# Reading a minibinder interface on integration host factor subunit alpha

The target is bacterial integration host factor subunit alpha.

Target sequence: MTKADIIEGVYEKVGFSKKESAEIVELVFDTLKETLERGDKIKISGFGNFQVRQKKARVGRNPQTGKEIEISARRVLTFRPSQVLKSALNGEAPPEDHAEIDAREEAAADAAEARGEDFDEEGMEDMEG

Starting binder sequence: DRDDVERFLKIIRARIKIVRSIMKYAKENGKDSPRFRRRLIKLIRFLKRIARKVKKDGKATKAQRIVVKALKVVAQALMKELQ

Here is the predicted structure of the unmutated complex.
């Protein structure tokens, strides 16, 4: 579920214009990204989990020249939507075990972070400001 | 349920009062940047829009309730920045 998916669901289910729905979602994400410390998490019941991570500077390659370039350190906001949010935006009832699913996914993300691993694809969505 | 809708509207009104208090506190303490103020104004605008929609419809959707929770946490995060 991407930020764009959330914006569309807000438009369809909350009763704002498309522009206003984008503004609300961006207000939430940008504010949390700017106010959270590195590694902090915020859980919003029925919405999901936010975490700010510091991505380290690394060496990459210019795809046109093949030369090495430095990709600078940056802060990224990751967001893991709850099953309740996914269901609400899709017009569905949440699974009976939605709390257990959310808890298991959160525990897996916490364990991976404690090991110091970089994760781009653990069901988290990186949100750049 | 009409009682449930009224309770939800009361929650929204209380959140708006809290956001206004955050604005007052920031101004009194010299921490009221234009960007910070615009975010608080947006919070109030969106909370009012949800309240008006709920009052007109006589019901609140699950998505509306979830968004109000998210806006509460945004307000808390903004207040934390003043401290």

Every structure and binding effect described here is a computed prediction, and nothing has been measured.

## Binder helix 2 and the far end of helix 3

Problem: What happens when binder helix 2 takes two swaps, Arg39Phe and Leu43Arg?

Solution: The mutant ranks far lower than the parent sequence, meaning the best design so far. In the parent, both residues rest against target Leu27, and Arg39 forms a salt bridge with target Glu34. The mutant cannot be placed reliably on the target. Losing a charge pair while putting a charge beside a leucine is a plausible cause.

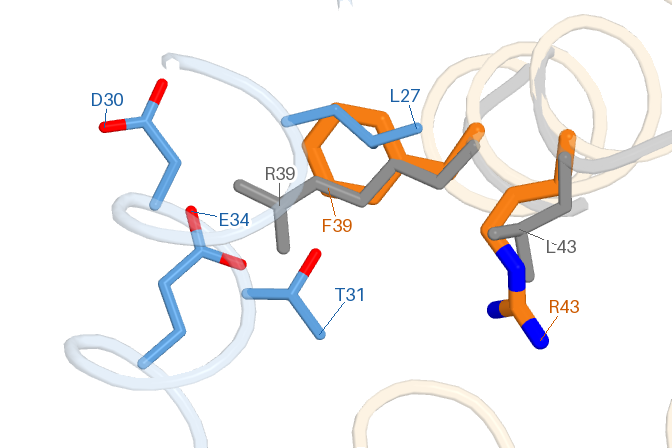
Arg39Phe and Leu43Arg near target Leu27, Asp30, Thr31 and Glu34, with old side chains gray, new ones orange and target residues blue. Throughout, dashed lines are the polar contacts of just the one model drawn; only those that persist from model to model count as bonds in the text.

Problem: How does the binder fare with Phe46Ile and Val73Tyr?

Solution: This pair is expected to hurt. Phe46 spreads across target Phe16, Glu20, Glu23, Ile24 and Leu27, whereas isoleucine reaches only Ile24. Tyr73 keeps valine's contacts with target Ile42 and Ile44, the binder shifts, and its Lys69 meets Ile44. The lost ring may be the cost, though neither swap is tested alone.

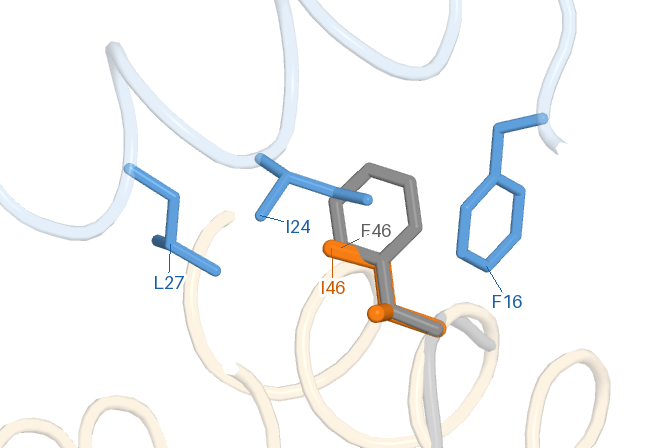
Phe46Ile beside target Phe16, Ile24 and Leu27, with the old binder laid onto the new pose.

Problem: What does Leu78Met do, late in binder helix 3?

Solution: It is predicted to be harmless, but offers no gain, so the parent sequence stays. Both side chains lie against target Thr31, which seems to accept a branched or an unbranched nonpolar partner.

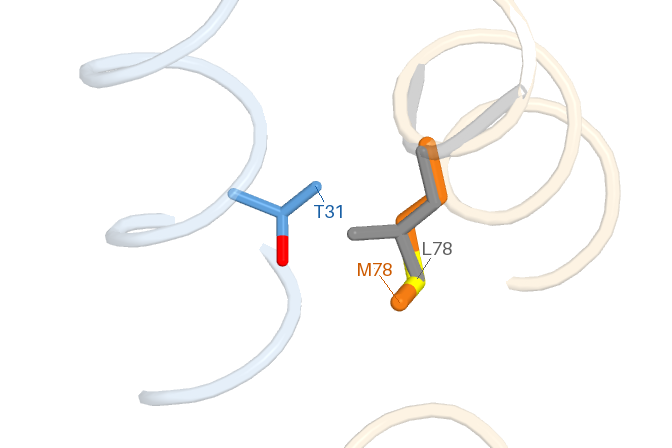
Leu78Met beside target Thr31, with the old binder overlaid on the new pose.

Problem: Suppose the binder takes Leu43Lys and Glu81Pro. Where does it rank?

Solution: It ranks far lower. Lys43 still meets target Leu27, but position 81 trades target Thr35 for Arg38. The binder moves, and its Arg39 gains a hydrogen bond to target Thr31. Proline may disturb the end of helix 3, and lysine may suit a nonpolar neighbor poorly; either could be responsible.

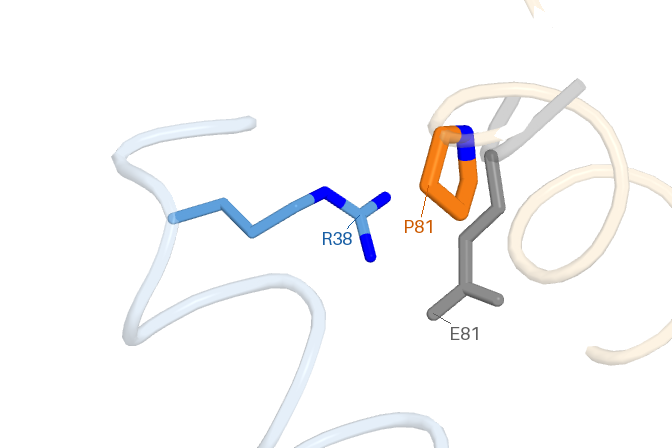
Glu81Pro beside target Arg38, with the old binder superimposed on the new pose.

Problem: Binder Arg35 pairs with target Glu34. What follows from Arg35Leu?

Solution: The ranking hardly changes, and the swap is not kept. The salt bridge disappears, leucine only grazes Glu34, and the binder settles differently. This charge pair appears to contribute little.

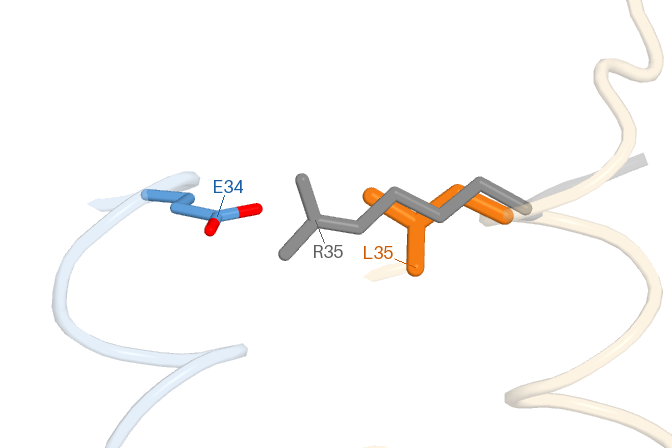
Arg35Leu beside target Glu34, with the old binder laid onto the new pose.

## The polar contacts and the face of helix 3

Problem: What is the effect of combining Arg49Gln and Leu71Asp in the binder?

Solution: The mutant ties with the parent sequence, which stays. Position 49 remains against target Phe16, and its salt bridge to target Glu20 becomes a hydrogen bond. Leu71 only brushes target Ile24 and Val28, and aspartate finds no lasting partner. Binder Phe46 also loses target Leu27, and binder Ala70 loses target Phe47, without an evident net cost.

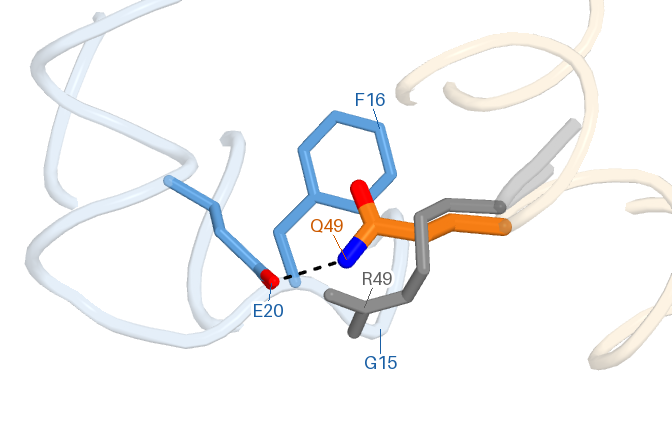
Arg49Gln with target Gly15, Phe16 and Glu20.

Problem: Back at binder position 35, how does Arg35Val compare?

Solution: It is predicted to be neutral, and arginine remains. Valine gives up the salt bridge to target Glu34 and makes no stable contact in its place. Together with the leucine result, this suggests that a salt bridge can be present in a model yet dispensable.

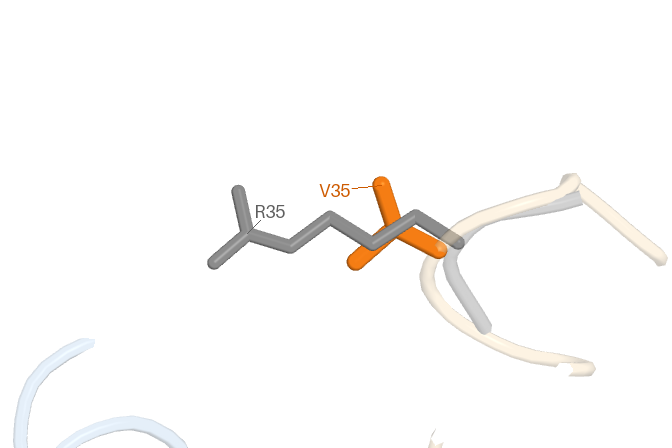
Arg35Val, with the old binder overlaid on the new pose and no target residue near enough to draw.

Problem: What if two side chains on binder helix 3 grow, through Ala70Leu and Val73Leu?

Solution: The mutant is inferior by the score. Leu70 keeps alanine's contacts with target Ile44 and Phe47 and adds Val28, while position 73 stays on target Ile42 and Ile44. Binder Val67 and Val74 gain target Val14 and Leu27, respectively, but binder Ile66 loses target Leu85. The added bulk may unsettle a close fit even as it creates contacts.

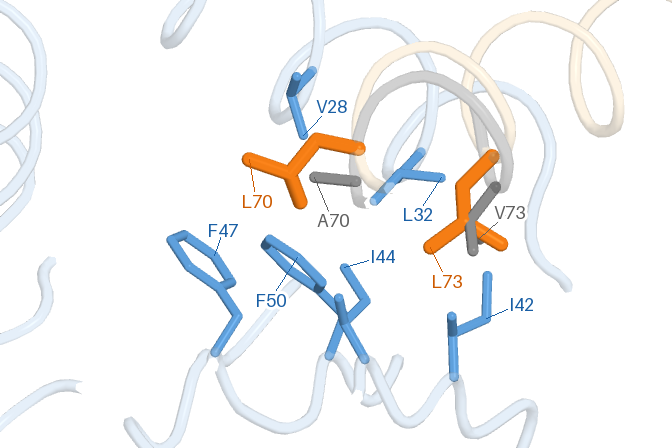
Ala70Leu and Val73Leu among target Val28, Leu32, Ile42, Ile44, Phe47 and Phe50.

Problem: Leu43Ile and Gln64Asn preserve the binder's chemistry but alter its shape. What results?

Solution: The pair is predicted to be harmless, though it is not adopted. Ile43 largely withdraws from target Leu27. Asn64 loses glutamine's hydrogen bond to the backbone of target Val14 and scarcely reaches that residue, while binder Thr61 loses its bond to the backbone of target Lys13. The contacts do not explain why these losses are tolerated.

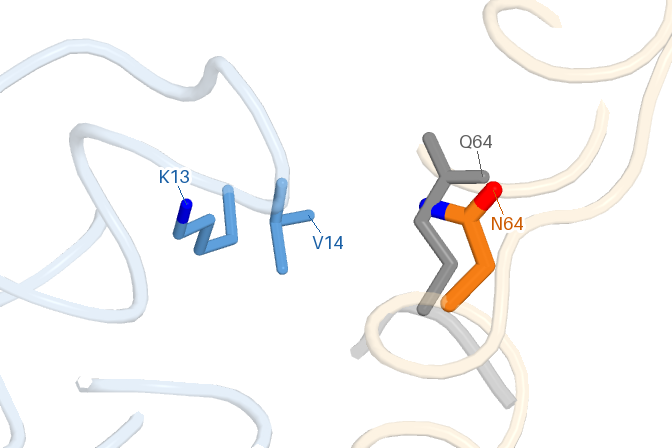
Gln64Asn beside target Lys13 and Val14.

## The surface of the target's first two helices

Problem: How do Lys53Ile and Ala63Leu, on either side of a binder loop, affect the ranking?

Solution: The mutant ranks higher and becomes the parent sequence, carrying both swaps forward. Lys53 meets only target Gly15, while isoleucine also reaches Phe16. Ala63 meets only target Lys13, while leucine extends to Gly9, Val10, Val14 and Leu89 as well. Covering more nonpolar surface probably helps, but the credit cannot be divided between the swaps.

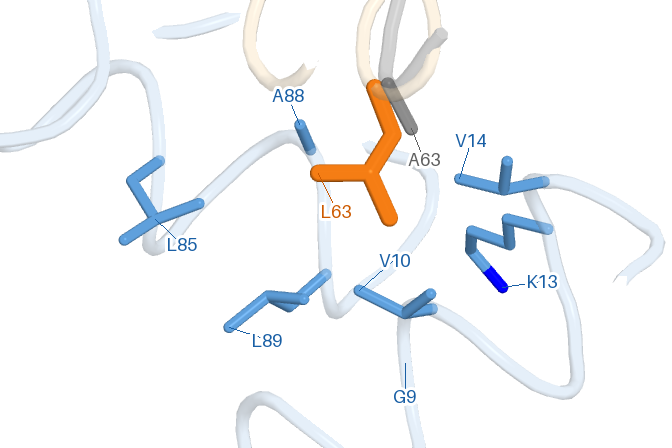
Ala63Leu among target Gly9, Val10, Lys13, Val14, Leu85, Ala88 and Leu89.

Problem: What does adding a hydroxyl to the binder, with Phe46Tyr, do?

Solution: It leaves the ranking about level, so phenylalanine stays. Tyrosine keeps target Phe16 and Ile24, exchanges Leu27 for Glu20, and hydrogen bonds to Glu23, which phenylalanine simply leans on. The new bond may only repay the cost of taking those polar groups out of water.

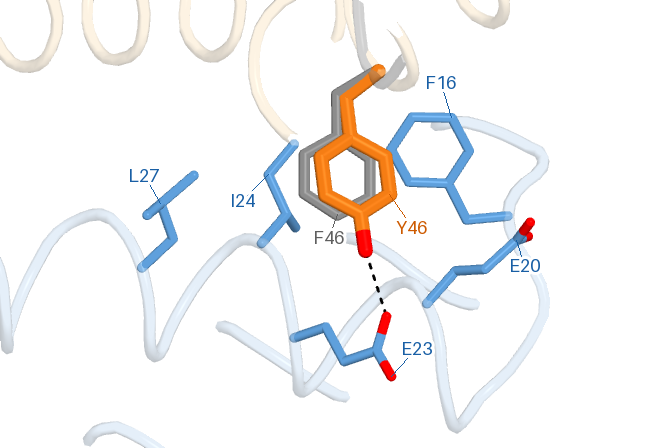
Phe46Tyr with target Phe16, Glu20, Glu23, Ile24 and Leu27.

Problem: And what of a polar side chain in binder helix 3, with Val74Gln?

Solution: This swap is expected to hurt badly. Glutamine retains valine's contacts with target Val28 and Thr31 and adds a hydrogen bond to Thr31. Binder Phe46 gains target Glu20, but binder Thr61, Val67 and Lys69 lose target Lys13, Ile24 and Ser45, respectively. A longer, polar side chain probably fits this site poorly and disturbs packing along the helix.

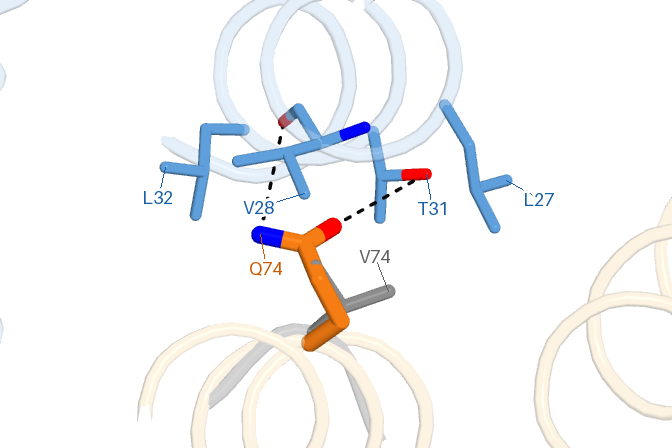
Val74Gln among target Leu27, Val28, Thr31 and Leu32.

Problem: Where does Leu63Arg, near the start of helix 3, leave the binder?

Solution: It is far inferior by the score. Arginine forms a salt bridge with target Glu12 and hydrogen bonds to the backbones of target Gly9 and Ala88. It keeps leucine's contacts with Gly9, Lys13 and Leu89 but loses Val10 and Val14. Binder Lys62 and Lys69 also release target Ala88 and Ser45. The polar bonds apparently cannot replace nonpolar packing here.

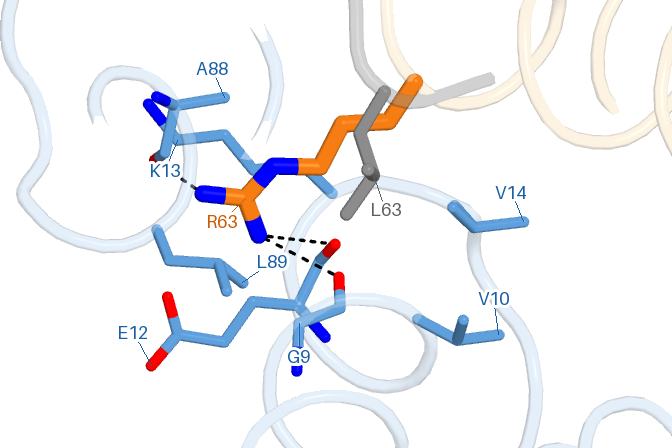
Leu63Arg with target Gly9, Val10, Glu12, Lys13, Val14, Ala88 and Leu89.

## The target's strands and the rim of the interface

Problem: What comes of pairing Lys69Met with Ala70Leu in the binder?

Solution: The combination is predicted to be very harmful. Met69 keeps lysine's contact with target Ser45 and adds Ile44, and Leu70 again adds target Val28. Binder Lys62, Val67 and Val73 lose target Ala88, Ile24 and Ile42, respectively. Both mutants containing Leu70 rank lower, which suggests crowding, although that swap never appears alone.

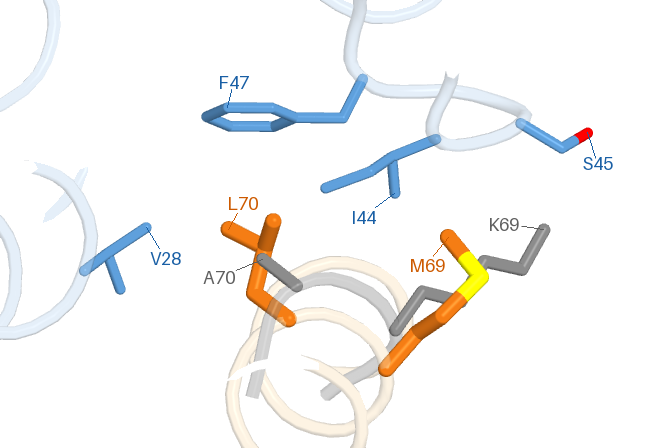
Ala70Leu and Lys69Met beside target Val28, Ile44, Ser45 and Phe47.

Problem: How does the binder respond to Lys69Thr by itself?

Solution: This swap is expected to help, and it joins the parent sequence. Lysine lies against target Ser45, whereas threonine only skims Ile44 and Ser45, so the contacts do not explain the gain. Removing a long, flexible, charged side chain from the edge of the interface is one possible reason.

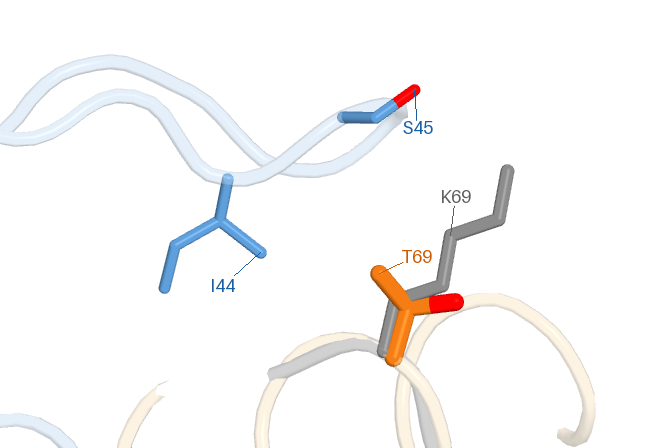
Lys69Thr beside target Ile44 and Ser45.

Problem: What happens when Phe46Tyr is joined by Thr61Val in the binder's loop?

Solution: The mutant ranks about the same, and neither swap is kept. Tyr46 stays on target Phe16 and Ile24, loses Leu27 and again bonds to Glu23. Valine lacks threonine's hydroxyl, and the hydrogen bond to the backbone of target Lys13 gives way to a glancing contact. That bond appears nonessential, unless the two swaps offset each other.

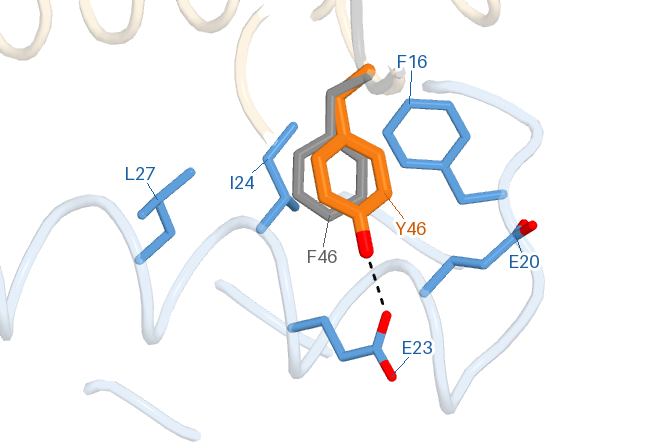
Phe46Tyr among target Phe16, Glu20, Glu23, Ile24 and Leu27.

## The whole interface

The best design carries Lys53Ile, Ala63Leu and Lys69Thr. It ranks far higher than the starting binder, and its interface is predicted with confidence.

Final binder sequence: DRDDVERFLKIIRARIKIVRSIMKYAKENGKDSPRFRRRLIKLIRFLKRIARIVKKDGKATKLQRIVVTALKVVAQALMKELQ

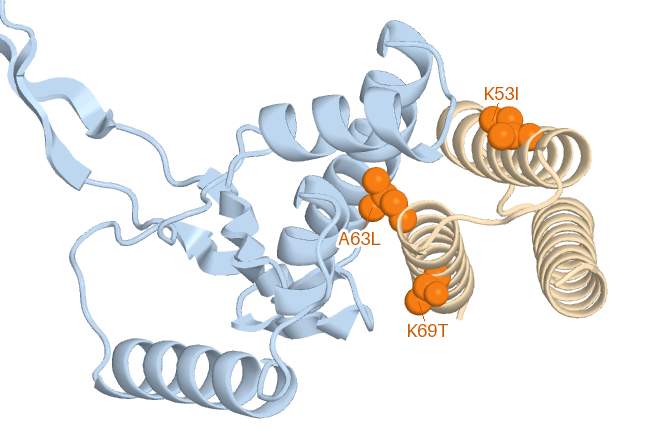
The final complex, with the target pale blue, the binder pale orange and the side chains changed by Lys53Ile, Ala63Leu and Lys69Thr as orange spheres.

The predictions favor a binder with fitted nonpolar side chains along two helices. On helix 2, that means an aromatic ring at position 46, over target Phe16 and Ile24, with Ile53 nearby. On helix 3, it means Leu63 against target Val10, Val14 and Leu89, and Val74 against target Val28 and Thr31. Facing the target's strands, threonine is favored over lysine at 69, and Ala70 and Val73 seem best left small.

The salt bridges from binder positions 35 and 49 and the hydrogen bonds from 61 and 64 appear negotiable. The predictions most clearly disfavor arginine at 63 and glutamine at 74, despite their new hydrogen bonds. On the less certain evidence of paired swaps, they also argue against bulk at 70, a positive charge at 43, phenylalanine at 39 and proline at 81.